Q: The target is the HPr family phosphocarrier protein from Pseudoclavibacter alba, with this sequence: MFPELPPRENAERAVRIGDPAGIHLRVAAELAAIAERSGCEVTLNECELRRAIRIVALGIRHGDVVTLRVCGPRAEGVLEELRHVLEGER

The starting minibinder is: MSEEEREKEEAVRLVEEFIKNNLRDYFSKDDIRFLLKLVKEAYEEEEFFKLLLKLLEQIKEMIEKSKKDSEEVLKKLEELYRKVEKLQERARR

Backbone model:
Amino acid sequence: MFPELPPRENAERAVRIGDPAGIHLRVAAELAAIAERSGCEVTLNECELRRAIRIVALGIRHGDVVTLRVCGPRAEGVLEELRHVLEGER
Amino acid sequence: MSEEEREKEEAVRLVEEFIKNNLRDYFSKDDIRFLLKLVKEAYEEEEFFKLLLKLLEQIKEMIEKSKKDSEEVLKKLEELYRKVEKLQERARR
């Protein structure tokens, strides 16, 4: 039998928003793109990243702490990529 | 077509026209495409008008932070925002 499906991982981290403008349109677009290509289920404060309009509408600001949750293959790596974007170290 | 649907379609038309015609100096082509996508996403949501108005607020903030001369575009955006608010009010009836 071919190897079983890769294990689904769960990763969660509190992330402080480093971008002086918060989670604005360009950041939301990057987050959505990462989530889409990852194949993972990704939420930010219980809001799915694929619903970008809702992320923008949250009004998240510089210094706010948000909870990222990632479930799927390579979840820890995906979470680190998202964290990098949110902390403004691009 | 219901009154609510008419008001939603008019709001989409006004906002998409504004985005296409007024934001080239402040946003890249990719950003403009993304904004138009967000309008379409909002249309599918139950709280369409609330989300659309919040999108306009975000656009205003980005224009203000651009440090470019923006008085004319901000005036047009304010007028648009008020029109969308009026459409929201009509849709509630």

A: Every structure and every effect on binding discussed here is inferred by computation, not observed in an experiment.

Q: The first mutant is L38N/Q58L/I59G. Binder L38 rests against target A52 and I53, Q58 hydrogen-bonds to the backbone of target V56, and I59 has no lasting contact. What happens?

A: It ranks worse than the start, and no reliable binding arrangement emerges. A polar group at a hydrophobic contact, a lost hydrogen bond or a helix-weakening glycine could each be responsible.

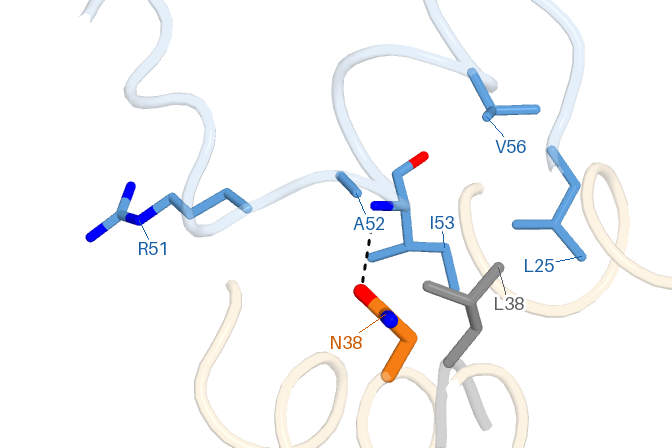
L38N near target L25, A52 and I53, with the old side chain gray, the new one orange and target residues blue. In every panel, a dashed line is a polar contact in that particular model; a bond that most other predictions lack is treated as absent in the text.

Q: What about L51F, in binder helix 3, where leucine lies against target I53?

A: The replacement is predicted to be neutral and is not kept. The ring reaches target R54 and A57 as well as I53, without apparent benefit.

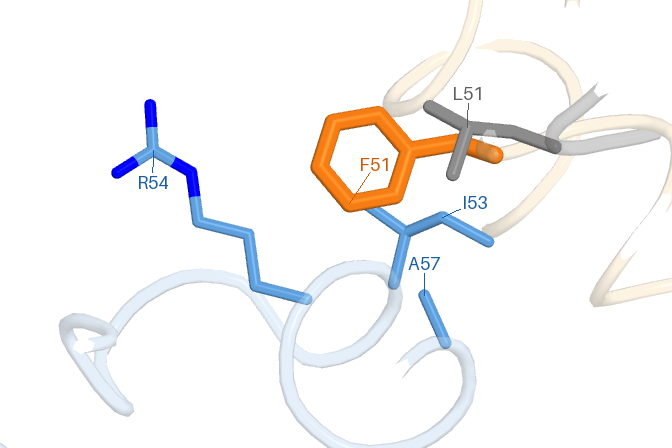
L51F with target I53, R54 and A57.

Q: Binder L55, on the same helix, only grazes target L25 and I53. How does L55F fare?

A: It ranks about level, so the starting design stays. Phenylalanine meets both residues more fully, which suggests there is room here but little to gain.

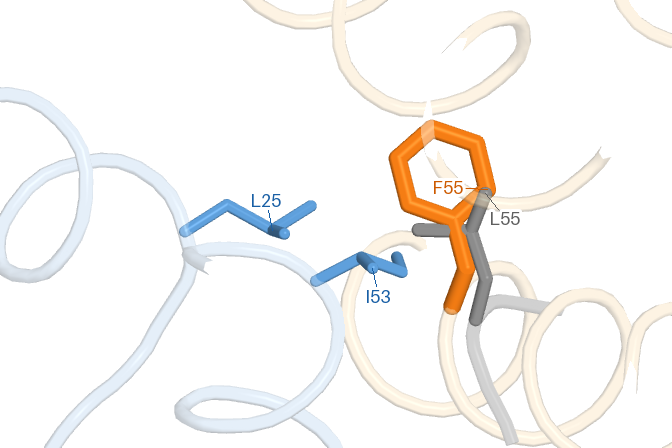
L55F with target L25 and I53.

Q: D31 in binder helix 2 forms a salt bridge with target R26. What does D31E do?

A: It comes out ahead in the prediction and becomes the best design so far. Glutamate keeps the bridge and also lies along the arginine, probably thanks to its extra methylene. Target R26 gains a backbone hydrogen bond with binder Y26 and a contact with M62, while binder F34 leaves target L25.

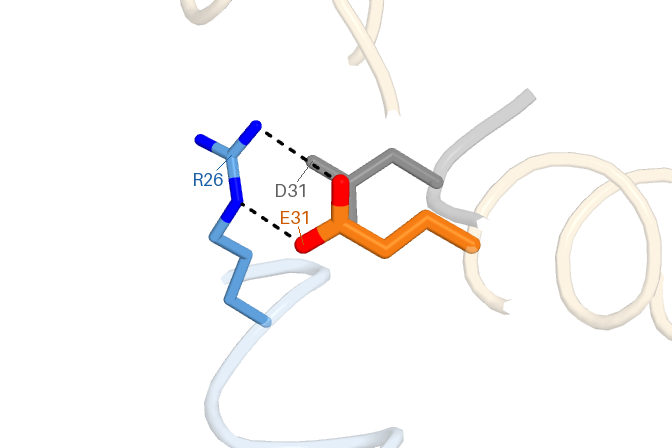
D31E with target R26.

Q: Next is L35A/L51I. Binder L35 touches target L25, and L51 now meets target I53 and R54.

A: Predicted affinity is lower, and the mutant is dropped. Alanine hardly reaches target L25, while isoleucine keeps I53 and trades R54 for A57. Thinner hydrophobic cover on L25 is a plausible cause, though the replacements are not separated.

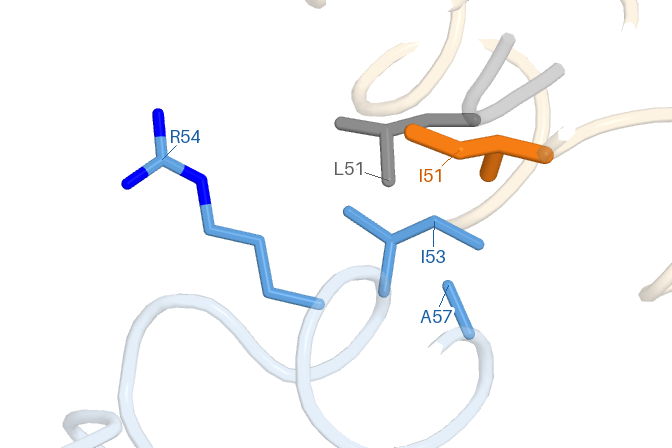
L51I with target I53, R54 and A57.

Q: And R24G/R33K/M62E? Of these binder residues, only M62 has a consistent contact, with target R26.

A: The ranking hardly moves, so none is kept. Glutamate forms a salt bridge with target R26, hydrogen-bonds to H24 and touches L25. The cost of stripping water from a charged group may offset those gains.

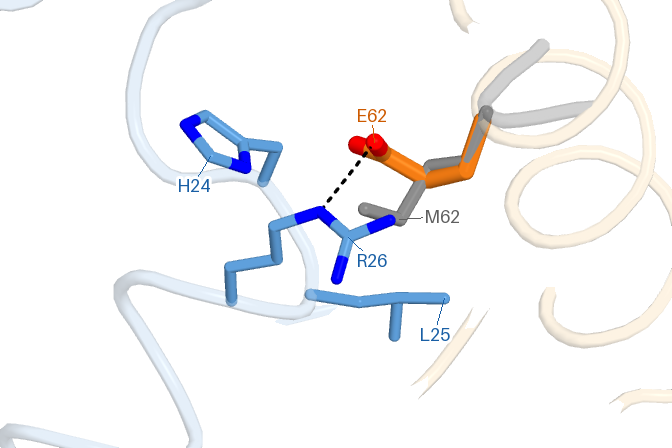
M62E with target H24, L25 and R26.

Q: L38R/M62I changes the binder leucine against target A52 and I53, and the methionine against target R26. What is the result?

A: It falls far behind in the prediction, with no dependable model of the complex. A charge on that hydrophobic patch is the likelier culprit, but isoleucine may contribute.

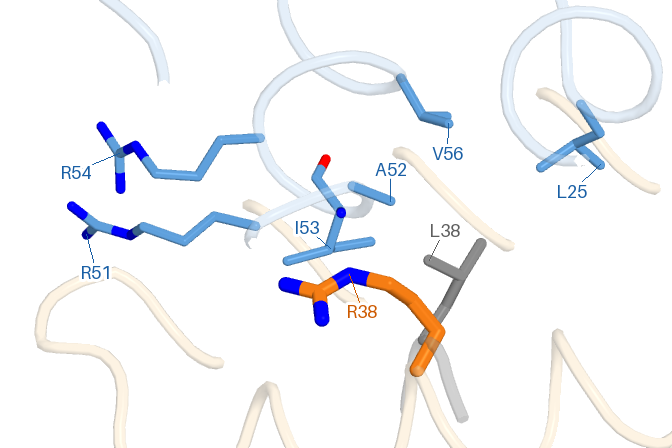
L38R laid onto the earlier design's pose, near target A52 and I53.

Q: Binder K65, in helix 3, just brushes target A21. What about K65R?

A: This is predicted to be beneficial and is carried forward. Arginine lightly touches target A21 and H24, contacts too faint to explain the gain.

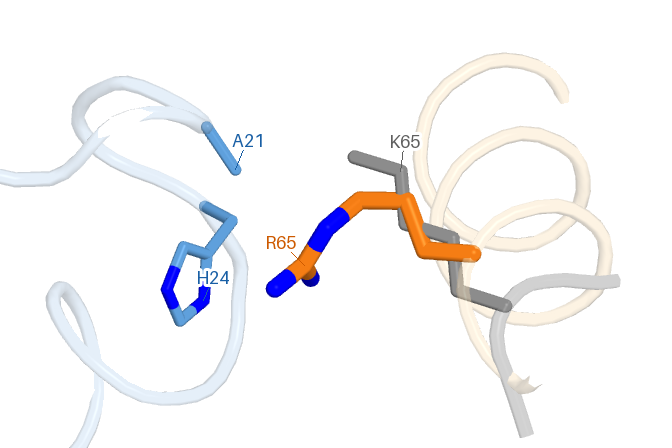
K65R with target A21 and H24.

Q: How about E61R, where the binder's glutamate makes no regular contact with the target?

A: It ranks worse, so glutamate stays. Arginine only skims target G59. Added positive charge may be unwelcome near this arginine-rich target, but the contacts do not settle it.

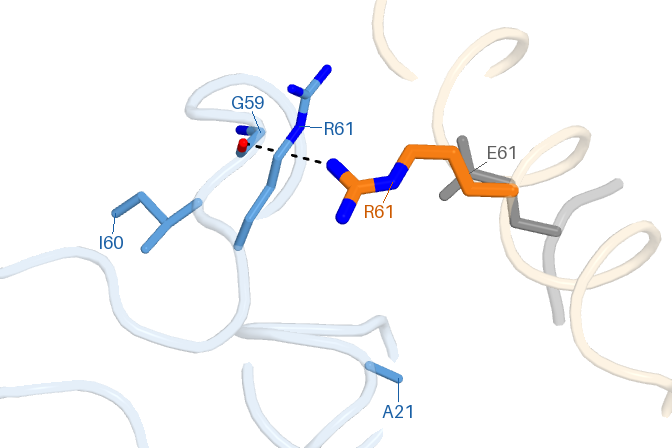
E61R with target A21, G59, I60 and R61.

Q: E45, in a binder loop, forms salt bridges with target R51 and R54 and lies against the latter. What does E45D do?

A: It comes out behind in the prediction and is set aside. Both bridges survive, but the shorter side chain no longer nestles against R54. Binder F34 also loses target A28, and M62 loses target H24, so a small shift of the binder may be involved.

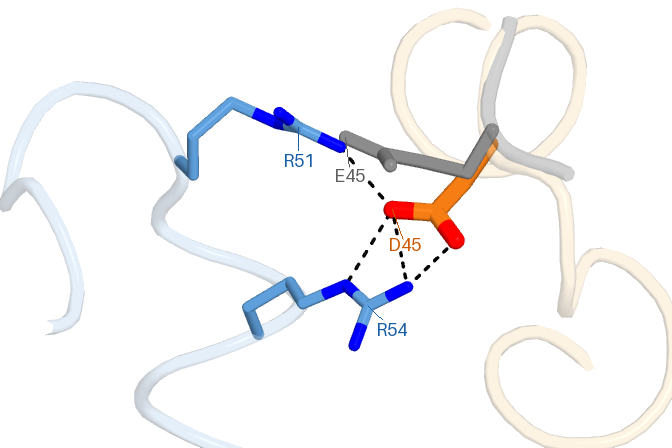
E45D with target R51 and R54.

Q: Now E17R/N21E/E41Q. Binder E17 and N21, in helix 1, have no persistent target contact. E41, in helix 2, touches target R51 and I53 and hydrogen-bonds to the backbone of A52 and I53.

A: The mutant ranks better, and all three replacements go forward. Glutamine keeps those contacts and adds a hydrogen bond to the backbone of target R50. An amide can donate as well as accept hydrogen bonds, which may suit this stretch, although the helix 1 changes could share the credit.

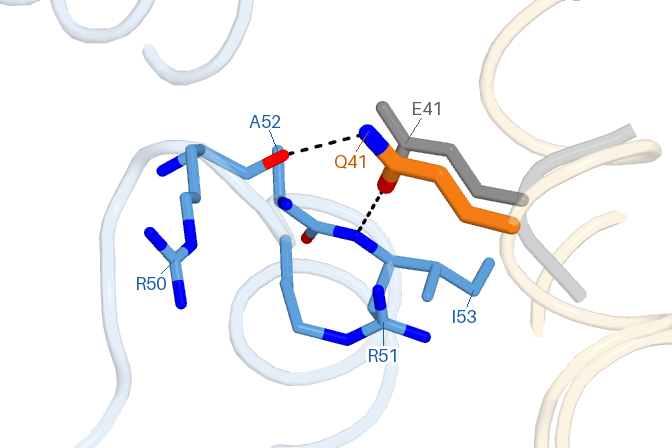
E41Q with target R50, R51, A52 and I53.

Q: What about E45D/Q58A? Binder E45 bridges to target R51 and R54, while Q58 touches target L25 and V56 and bonds to the V56 backbone.

A: Predicted affinity is higher, making this the best design so far. Aspartate bridges only to target R54, alanine touches only L25, and binder L51 gains contact with target R54. Since E45D alone ranked worse, a small, helix-favoring alanine may be what helps, but that comparison used an earlier design.

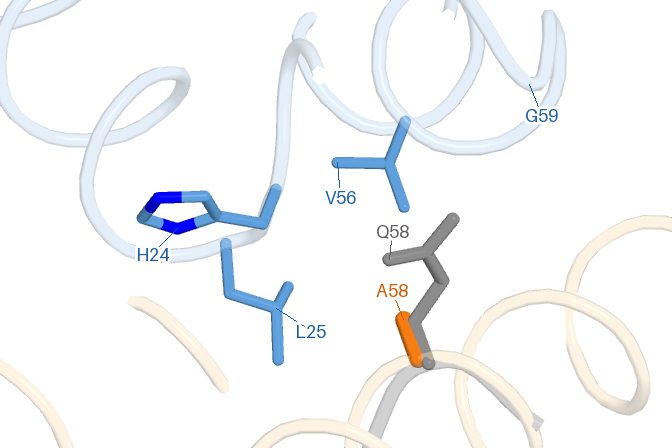
Q58A with target H24, L25, V56 and G59.

Q: Next is A42M/M62Q/R65E. Binder A42 grazes target I53, M62 lies across target H24, L25 and R26, and R65 meets target A21.

A: It ranks far worse and yields no trustworthy docked structure. Crowding at binder position 42, the loss of methionine and the charge reversal are all possible causes.

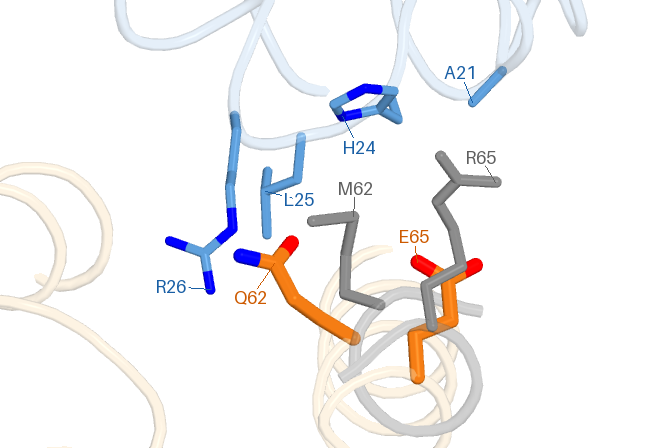
M62Q and R65E with target A21, H24, L25 and R26.

Q: And Y26W/K54Y? Binder Y26 has a backbone hydrogen bond with target R26, and K54 rests on target A57.

A: The pair is predicted to be deleterious and is not kept. Both contacts persist, and binder E47 even gains a salt bridge with target R54, so the contacts leave the decline unexplained.

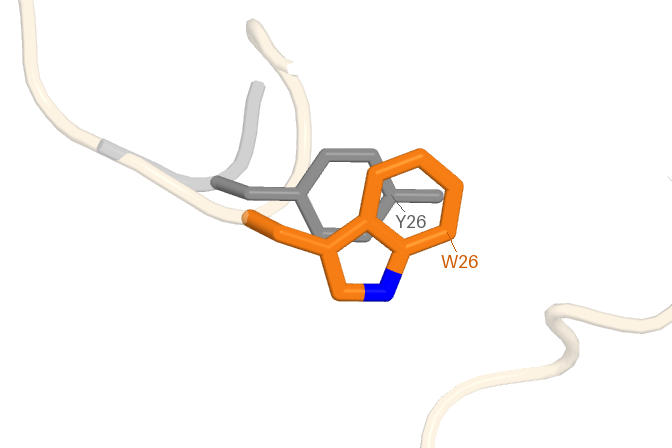
Y26W, with no target residue close enough to be drawn.

Q: What does L38R do by itself? The binder's leucine still sits against target A52 and I53.

A: Predicted affinity is far lower, and the complex cannot be modelled with confidence. Arginine alone is enough for that, probably because it puts a long, charged group on a hydrophobic patch flanked by target arginines.

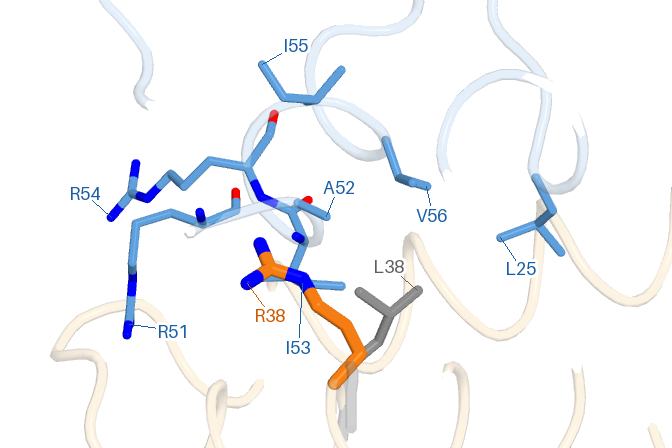
L38R laid onto the earlier design's pose, near target R51, A52, I53 and R54.

Q: In F27M/L51I, binder loop residue F27 starts against target L25, and L51 against target I53 and R54. How does it fare?

A: It comes out far behind in the prediction. Isoleucine keeps leucine's contacts, but the new methionine loses hold of target L25, and binder M62 loses target H24 and L25. Uncovering L25 may be the cause, though L51I is common to both mutants that do so.

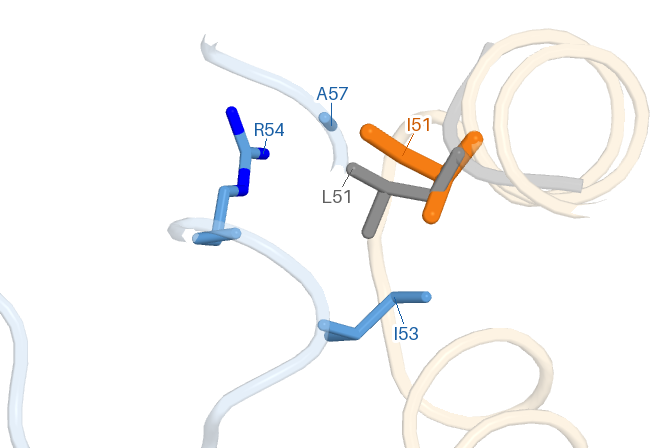
L51I with target I53, R54 and A57.

Q: What about E31D/M62E/K83E? Binder E31 lies along target R26 in a salt bridge, M62 touches target H24, L25 and R26, and K83 in helix 4 has no stable contact.

A: This is predicted to be neutral, so the best design so far stands. Aspartate keeps only the bridge, and E62 touches only target L25. New contacts from binder L55 to target I53 and from R65 to target H24 may compensate.

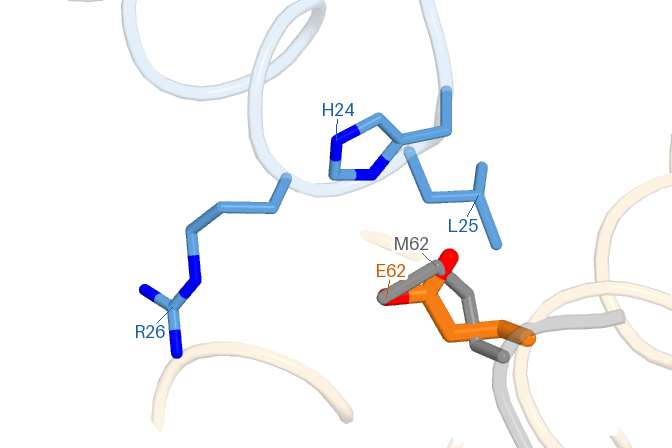
M62E with target H24, L25 and R26.

Q: Binder A58 touches target L25. What happens with A58F?

A: It ranks far worse, and alanine stays. The ring reaches target H24, L25 and V56, and other binder residues gain contacts too, but Y26 and M62 lose theirs with target R26. The bulk probably nudges the binder into a poorer fit.

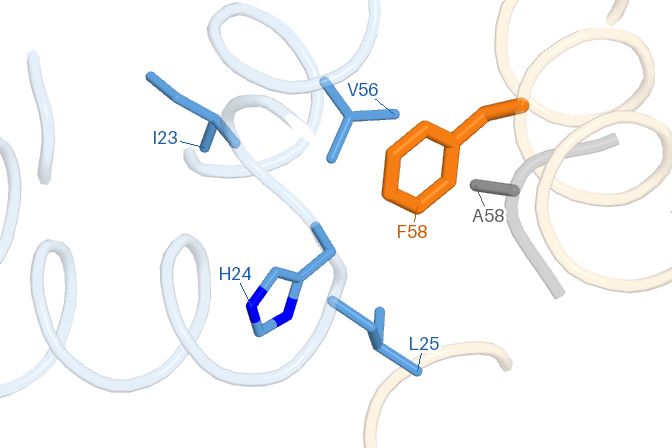
A58F with target I23, H24, L25 and V56.

Q: And K37P/E46T/E47Y? Binder K37, in helix 2, brushes target E36, while loop residues E46 and E47 brush target R54.

A: The mutant is predicted to be strongly deleterious, with no credible bound arrangement. Proline probably disrupts a helix that carries much of the interface, though removing acids near target R54 may also matter.

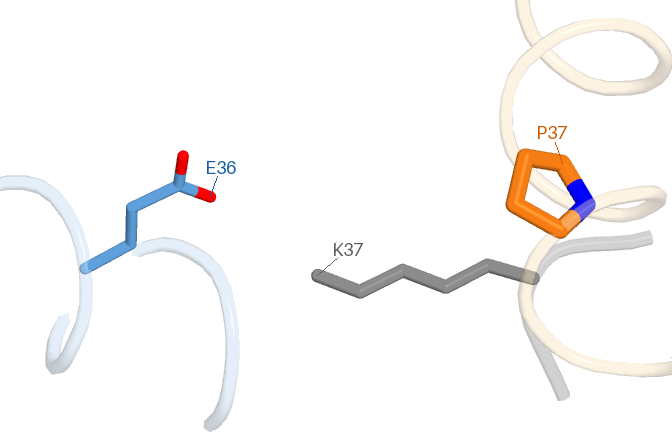
K37P laid onto the earlier design's pose, with target E36.

Q: Which design is best overall?

A: The one carrying E17R/N21E/D31E/E41Q/E45D/Q58A/K65R, which ranks far better than the start and has a confidently predicted interface. Its sequence is: MSEEEREKEEAVRLVERFIKENLRDYFSKDEIRFLLKLVKQAYEDEEFFKLLLKLLEAIKEMIERSKKDSEEVLKKLEELYRKVEKLQERARR

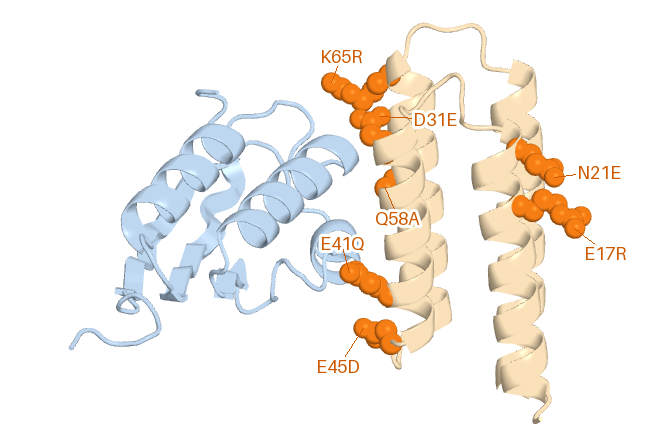
The whole final complex, with the target pale blue, the binder pale orange and side chains that differ from the start as orange spheres.

Q: What does this target want from a binder?

A: The predictions favor hydrophobic cover over two areas. Binder F27, L35, A58 and M62 surround target L25, while L38 and L51 cover target I53, with F34 and L38 against A52. Leucine at binder position 38 has the clearest support, and position 58 seems best kept small.

Around these, the predictions favor acids facing the target's arginines: binder E31 with R26, E44 with R51 and D45 with R54. The best design also has glutamine at 41, bonding to the target backbone at R50, A52 and I53, and arginine at 65, beside target A21.

They disfavor arginine at binder positions 38 and 61 and a bulky ring at 58. Less certainly, they also disfavor proline in helix 2 and replacing F27 or L35 with residues that fall short of target L25. Extra contact is not enough in itself, since phenylalanine at 51 or 55 touches more of the target for no predicted gain.